Target, the thiol-disulfide oxidoreductase ResA from Flavobacteriaceae: MKILIVFLLFITFAQAQQKSFSEAALNDVFLSENNKEITLSEVLQQYKGKTVFIDIWASWCKDCIVGMPKVQKLREKNPEIIFLFLSLDKEIDSWKHGIEKYGVGGENYFIPSGWKGPFCSSIDLDWIPRYMVINSEGEISLYKAIETNDKKLLKALK

Starting design, a 63-residue minibinder: MEERARRLLERHGFPPDPLEEQFYAMRNRLRELLEQKGSVENFSPNDKEQLEDFLEIRDEYFQ

Computed backbone of the complex, before any changes:
Amino acid sequence: MKILIVFLLFITFAQAQQKSFSEAALNDVFLSENNKEITLSEVLQQYKGKTVFIDIWASWCKDCIVGMPKVQKLREKNPEIIFLFLSLDKEIDSWKHGIEKYGVGGENYFIPSGWKGPFCSSIDLDWIPRYMVINSEGEISLYKAIETNDKKLLKALK
Amino acid sequence: MEERARRLLERHGFPPDPLEEQFYAMRNRLRELLEQKGSVENFSPNDKEQLEDFLEIRDEYFQ
């Protein structure tokens, strides 16, 4: 009886999901706005215990820029949530100009390893903008959304 | 000719993959947008532009 119940609970959790980042993704090295190298693991550790919204974008990406005002409105409505902006710009100067030009408020990092690097490969990144949510326990609670009004995304931010 | 298609695809946030792979990725994104929005009438102007660019590429390179 108890063994069967525990077995069903494990099956339920596996079906519900989710995924933590792979070791390769966690060790991928990002760049802060101050040009300091920092791994994804270290970035997430800074925000441990908080919900983190991730926006993977680039300054050359029209769809990302069109969506940015809506993302910033979400950020303003949710001051307790960390909004993490991870850029696939090719050059640091383009990235930093894009932050200023498009008003990208929040926590900004650059992904030097690019589309084929450990982080982007591990999340099956197929195009941007890509939204993800990490819950306060550090689990990926939303693996993929493409628009800020996605009901699954809004639910994950609650 | 291929350069135009690549510039259109890059503008819409697709990785620098072979053209065929980018084209099918764009189709999949449009399918996801349609599923979320219910019909093309609910597409934003930017989403409609993406659809038009997709159809142009399809007609020129894949049909």
């Amino acid at each position: 009886m108890k063994i069967l119940i525990v077995f069903l609970l494990f099956i339920t959790f596996a079906q519900a999901q989710q995924k933590s980042f792979s070791e390769a993704a966690l060790n991928d090295v990002f760049l802060s706005e101050n040009n300091k190298e920092i791994t994804l693991s270290e970035v997430l550790q800074q925000y441990k215990g908080k919900t983190v919204f991730i926006d993977i974008w680039a300054s050359w990406c029209k769809d990302c820029i069109v969506g940015m005002p809506k993302v910033q409105k979400l950020r303003e409505k949710n001051p307790e949530i960390i909004f993490l902006f991870l850029s696939l710009d090719k050059e640091i100067d383009s990235w930093k100009h894009g932050i200023e030009k498009y008003g990208v408020g929040g926590e900004n990092y650059f992904i030097p390893s690019g589309w084929k690097g450990p982080f982007c490969s591990s999340i099956d990144l197929d195009w941007i903008p890509r939204y993800m949510v990490i819950n306060s326990e550090g689990e990926i609670s939303l693996y993929k959304a493409i628009e800020t009004n996605d009901k699954k995304l809004l639910k994950a931010l609650k | 000719m291929e350069e135009r298609a690549r510039r259109l695809l890059e503008r819409h946030g697709f990785p620098p993959d072979p053209l065929e792979e980018q084209f099918y990725a764009m189709r999949n994104r449009l399918r996801e947008l349609l599923e979320q929005k219910g019909s093309v009438e609910n597409f934003s102007p930017n989403d409609k532009e993406q659809l038009e660019d997709f159809l142009e590429i399809r007609d020129e390179y894949f049909q």

The site on the target combined a helical stretch bearing Lys62, Asp63 and Val66 with loops bearing Trp60, Trp115, Lys116, Trp127, Ile128, Ile146 and Glu147. The binder met it with three helices and the loop after the first helix. All structures and binding effects described here come from computation, not from measurement.

Each candidate carried one swap in the binder, made on the best design so far and compared with it.

## Candidate 1: p.Arg29Met

With p.Arg29Met in place, the binder was predicted to bind far worse. Arg29, in helix 2, had formed a salt bridge with target Asp63 and rested against target Trp127. The variant could not be placed reliably on the target. Methionine is long but uncharged, so loss of the salt bridge was a likely cause.

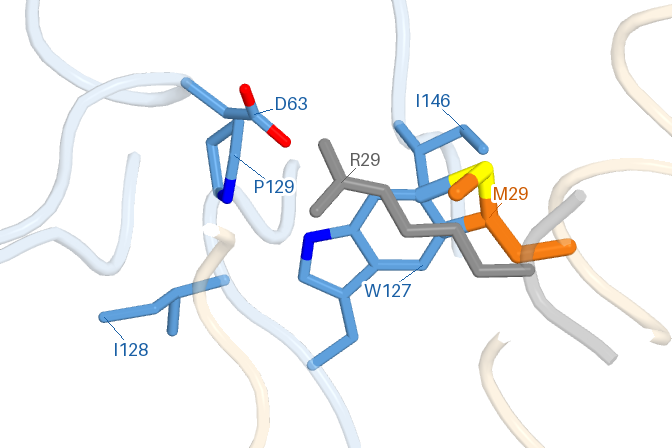
The p.Arg29Met swap near target Asp63, Trp127 and Ile128, with the old side chain gray, the new one orange and target residues blue. Each close-up shows one of several predicted models, with close polar atoms joined by dashes; the text counts only contacts that most of the models share.

## Candidate 2: p.Leu33Ile

When introduced into helix 2, p.Leu33Ile improved predicted binding. Leu33 had packed against target Ile146 and Glu147, whereas isoleucine only grazed them. Elsewhere, binder His12 now pressed against target Asp63. The branched isomer may have let the binder settle differently, since its own contacts did not explain the gain. The swap was carried forward.

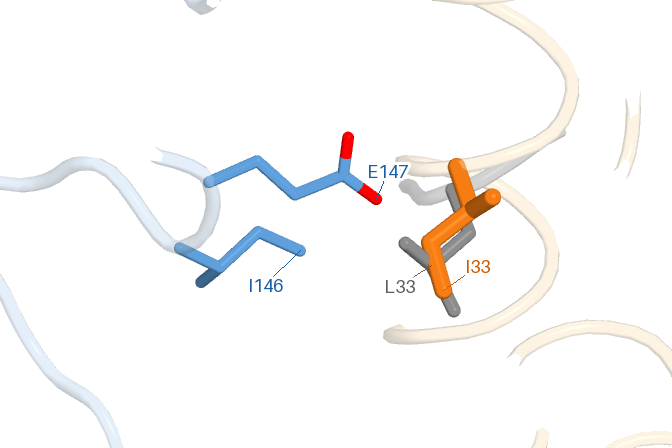
The p.Leu33Ile swap beside target Ile146 and Glu147.

## Candidate 3: p.Gln50Asp

For the p.Gln50Asp variant, the computed strength of binding fell steeply. Gln50, in helix 3, had lain in slight contact with target Asp63, and the variant had no dependable bound position. Placing one carboxylate near another probably caused repulsion.

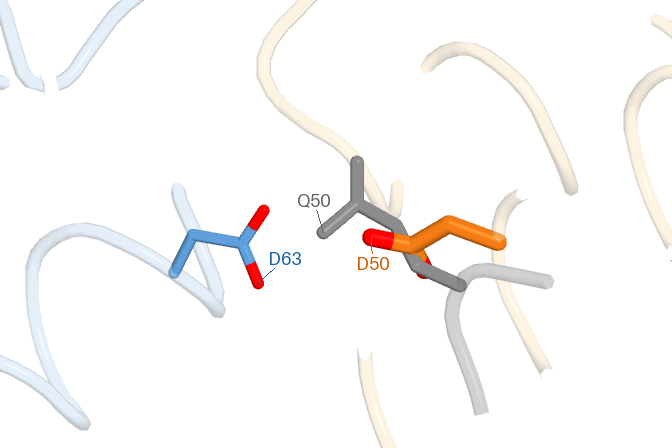
The p.Gln50Asp swap near target Asp63.

## Candidate 4: p.Gly13His

With p.Gly13His in place, the binder was expected to bind much more weakly. Gly13, in the loop, had made a backbone-to-backbone hydrogen bond with target Ile128. No convincing complex emerged with histidine. Glycine allows close approach and unusual backbone angles, and the ring may have prevented either.

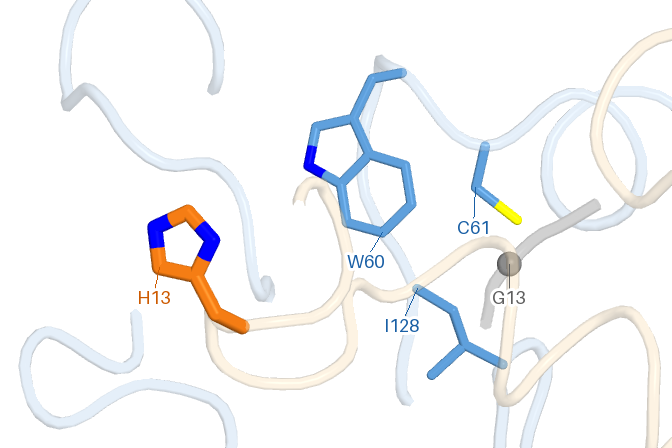
The p.Gly13His variant laid onto the earlier design's pose, near target Trp60, Cys61 and Ile128.

## Candidate 5: p.Asn46His

Introducing p.Asn46His into helix 3 left predicted binding about the same. Asn46 had hydrogen-bonded to target Asp63 and touched target Val66. Histidine, also a hydrogen-bond donor, did both and added packing against Asp63, while binder Gln36 gained a hydrogen bond to target Asp150. The extra contacts brought no clear benefit, and Asn46 stayed.

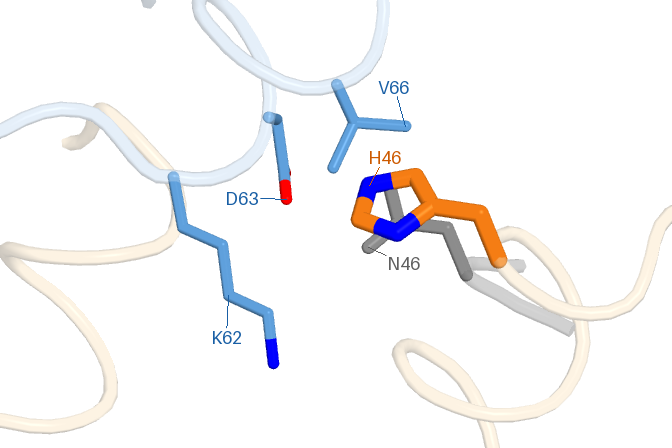
The p.Asn46His swap beside target Lys62, Asp63 and Val66.

## Candidate 6: p.Arg11Tyr

For the p.Arg11Tyr variant, modelled binding weakened greatly. Arg11, in helix 1, had lain against target Lys62, and their backbones shared a hydrogen bond. Tyrosine removed a pairing of like charges, yet the variant found no reliable placement. A rigid ring perhaps fitted poorly where a flexible chain had allowed the backbones to meet.

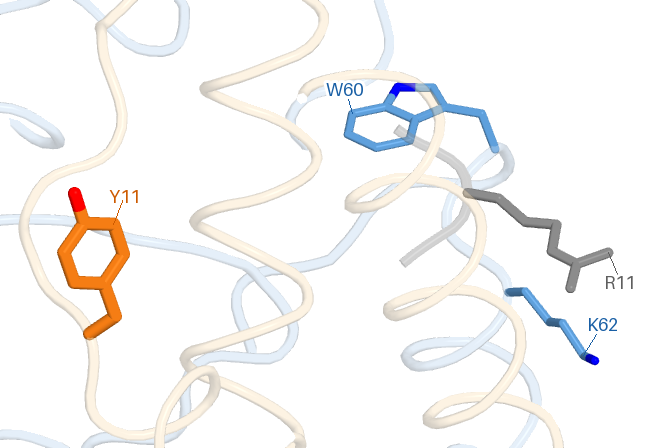
The p.Arg11Tyr variant laid onto the earlier design's pose, near target Trp60 and Lys62.

## Candidate 7: p.Glu32Gln

With p.Glu32Gln in place, the binder was predicted to bind better. Glu32, in helix 2, had rested on target Trp127 and formed a salt bridge with target Lys144. Glutamine kept the tryptophan contact and gave up the bridge. A neutral amide may have been easier to shield from water, or better suited to a surface that also carried Asp126. Gln32 joined Ile33 in the best design so far.

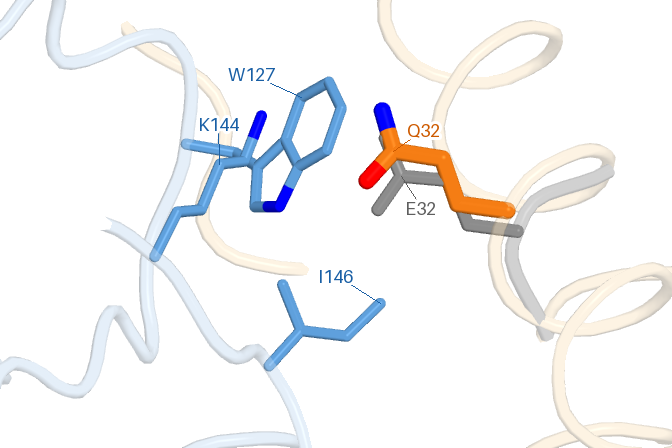
The p.Glu32Gln swap near target Trp127, Lys144 and Ile146.

## Candidate 8: p.Pro18Ser

When introduced into the loop, p.Pro18Ser severely impaired predicted binding. Neither residue touched the target consistently. However, binder Glu10 lost its contact with target Trp60, and binder Asp17 lost its salt bridge with target Lys116, although binder Pro15 came to rest on target Asp126. Proline restricts the backbone, so it had probably held the loop in shape for its neighbors.

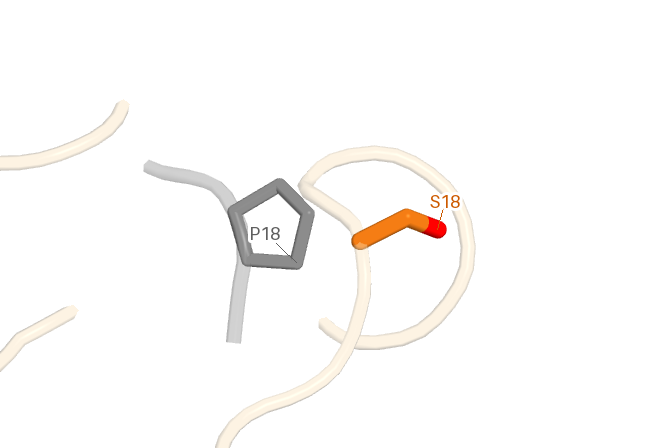
The p.Pro18Ser swap, with no target residue close enough to be drawn.

## Candidate 9: p.Lys37Tyr

For the p.Lys37Tyr variant, the computed strength of binding grew. Lys37, in helix 2, had formed a salt bridge with target Glu147. Tyrosine packed against Glu147 and hydrogen-bonded to both it and target Asn149, and binder Gln36 also bonded to Asn149. A ring with a polar tip apparently offered more than an exposed charge pair. Tyr37 was kept alongside Gln32 and Ile33.

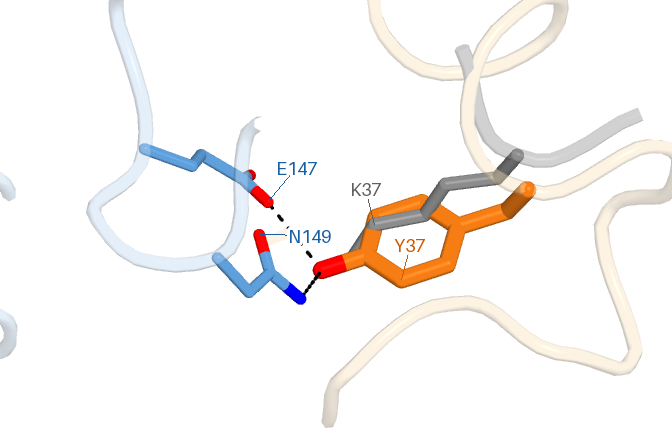
The p.Lys37Tyr swap beside target Glu147 and Asn149.

## Candidate 10: p.Asn46His

With p.Asn46His placed in the updated design, the binder was expected to bind worse. Asn46 by now hydrogen-bonded to target Lys62 as well as Asp63. Histidine packed against both and against Val66, but bonded only to Asp63. This may explain why a previously neutral swap now carried a cost: asparagine had acquired a second bond to lose.

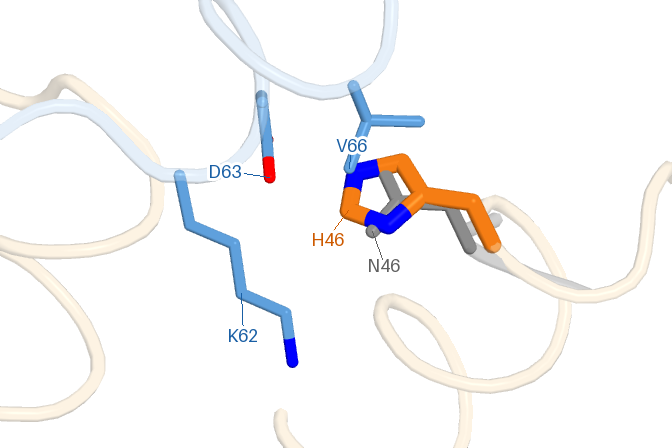
The p.Asn46His swap in the updated design, beside target Lys62, Asp63 and Val66.

## Candidate 11: p.Asn46Thr

At the same position, p.Asn46Thr greatly impaired modelled binding. Threonine merely leaned on target Asp63, losing both hydrogen bonds and the contact with target Val66. Binder Pro16 also parted from target Trp115. The short, branched side chain probably could not bring its polar group within bonding reach, as asparagine and histidine had.

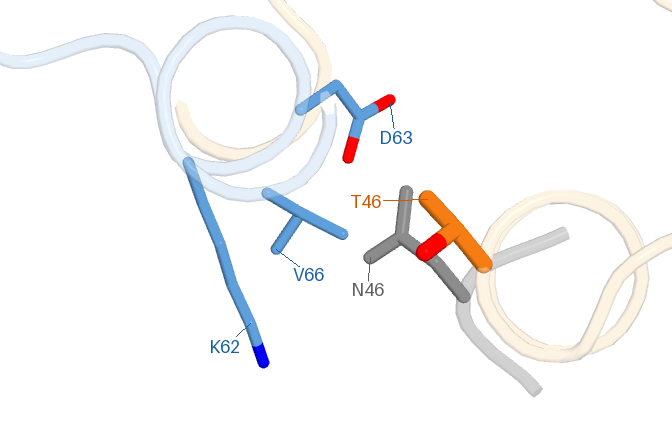
The p.Asn46Thr swap near target Lys62, Asp63 and Val66.

## Candidate 12: p.His12Asn

For the p.His12Asn variant, predicted binding strength dropped sharply. His12, in helix 1, had packed against target Asp63 and hydrogen-bonded to it. Asn12 instead made a hydrogen bond involving the backbone with target Trp127, and binder Pro15 met target Asp126. Binder Arg29 lost its salt bridge to Asp63, along with a hydrogen bond to the target's Ile128 backbone and a contact with Ile146. The histidine thus seemed to help position Arg29.

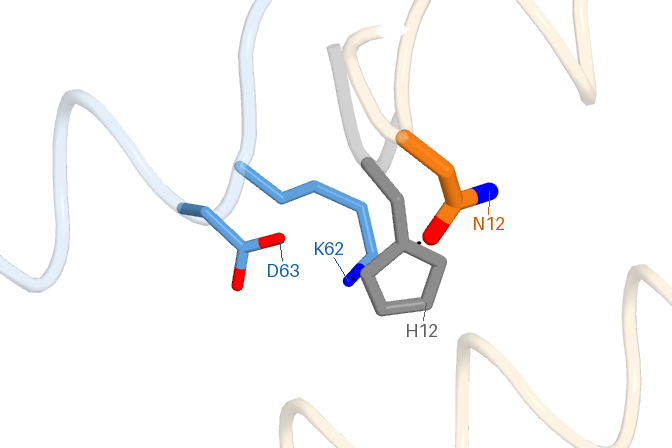
The p.His12Asn swap near target Lys62 and Asp63.

## Candidate 13: p.Pro18Ser

With p.Pro18Ser in the design that now carried Tyr37, the binder was again predicted to bind far worse. Position 18 still made no lasting target contact, and binder Pro15 again met target Asp126. Binder Glu10 lost both target Trp60 and a salt bridge with target Lys90, while Arg29 lost its bond to the target's Ile128 backbone. These distant losses supported a structural role for the proline.

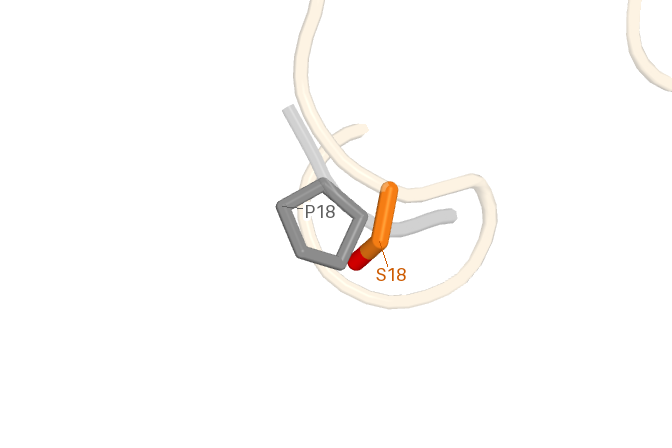
The p.Pro18Ser swap in the updated design, with no target residue near enough to be drawn.

## Candidate 14: p.Gly13Arg

When introduced into the loop, p.Gly13Arg strongly reduced expected binding. Glycine's backbone bond to target Ile128 gave way to a complex too uncertain to interpret. Arginine is more flexible than histidine, but it too was probably too large for this close approach.

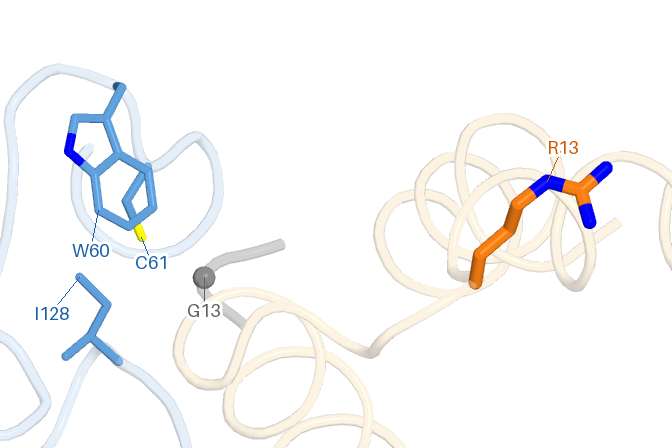
The p.Gly13Arg variant laid onto the earlier design's pose, near target Trp60, Cys61 and Ile128.

## Candidate 15: p.Gly13Tyr

For the p.Gly13Tyr variant, computed binding was also far weaker. Once more, no credible placement replaced the one in which glycine bonded to target Ile128. The three substitutes differed in chemistry but were all bulky, which pointed to limited space or a need for glycine's backbone freedom.

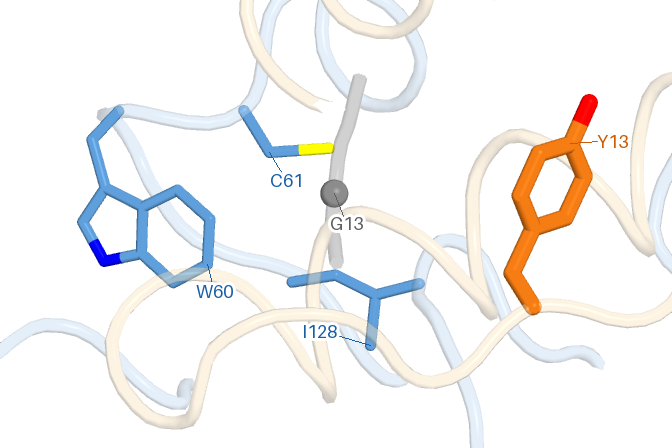
The p.Gly13Tyr variant laid onto the earlier design's pose, near target Trp60, Cys61 and Ile128.

## Candidate 16: p.Arg29Tyr

With p.Arg29Tyr in place, the binder was expected to bind much worse. Arg29 had paired with target Asp63, bonded to the Ile128 backbone and packed against Trp127 and Ile146. Like methionine, tyrosine yielded no trustworthy complex. Packing alone apparently could not replace a positively charged group able to donate several hydrogen bonds.

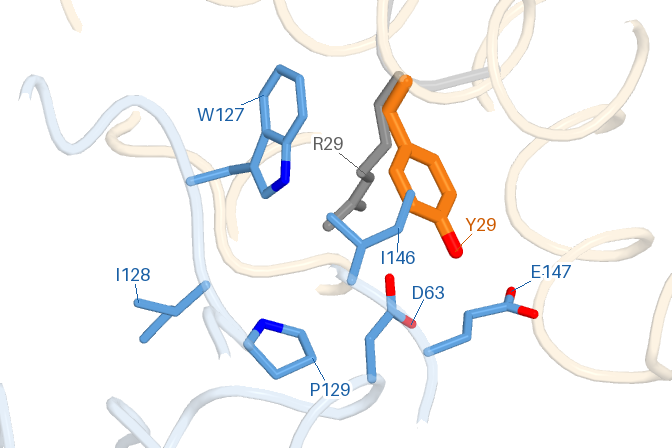
The p.Arg29Tyr variant laid onto the earlier design's pose, near target Asp63, Trp127, Ile128 and Ile146.

## Candidate 17: p.Gln50Phe

When introduced into helix 3, p.Gln50Phe impaired predicted binding. Glutamine had brushed target Asp63, whereas phenylalanine made no persistent contact. Binder Arg11 gained a backbone hydrogen bond with Asp63, but Pro16 lost target Trp115, and Arg29 lost target Ile128 and Ile146. The ring may have shifted the binder, though at less cost than aspartate's charge had carried.

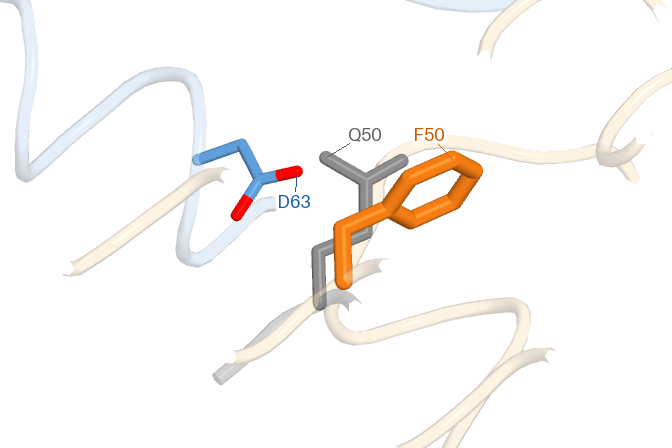
The p.Gln50Phe swap near target Asp63.

## What the predictions favor

The best design overall was candidate 9, combining p.Glu32Gln, p.Leu33Ile and p.Lys37Tyr. Its interface was modelled with confidence, and it was predicted to bind far better than the starting design.

Final design: MEERARRLLERHGFPPDPLEEQFYAMRNRLRQILEQYGSVENFSPNDKEQLEDFLEIRDEYFQ

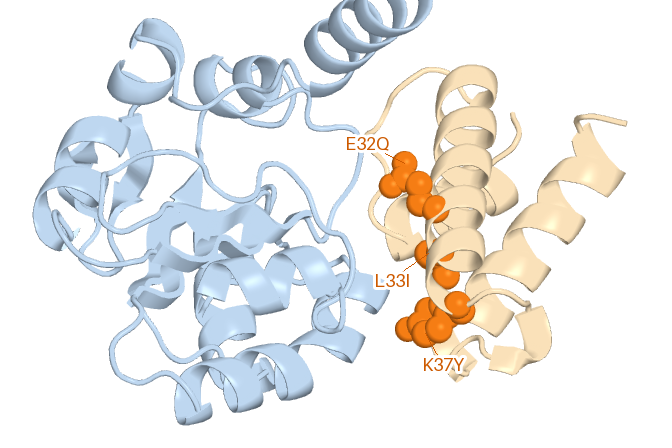
The whole final complex, with the target pale blue, the binder pale orange and the side chains changed from the start as orange spheres.

The predictions favored surrounding target Asp63 with hydrogen-bond donors: a positively charged arginine at binder position 29, histidine at 12, and asparagine at 46, which also reached target Lys62. Nearby, neutral, polar glutamine suited position 50 better than an acid or an aromatic ring.

In and beside the loop, they favored flexible Arg11 against target Lys62, Gly13 at the target's Ile128 backbone, and Pro18 as a likely brace. Binder Phe14 on target Trp127, Pro15 and Pro16 on Trp115, and the salt bridges from Glu10, Asp17 and Glu49 to target lysines were part of the interface but were not varied.

Along helix 2, they favored a neutral amide at 32 against target Trp127, isoleucine at 33 against Ile146, and tyrosine at 37 to pack against Glu147 and bond to it and Asn149. The changes they disfavored were bulk at 13, a ring at 11, loss of the charge at 29, shorter side chains at 12 and 46, added negative charge near target Asp63, and a loosened loop at 18.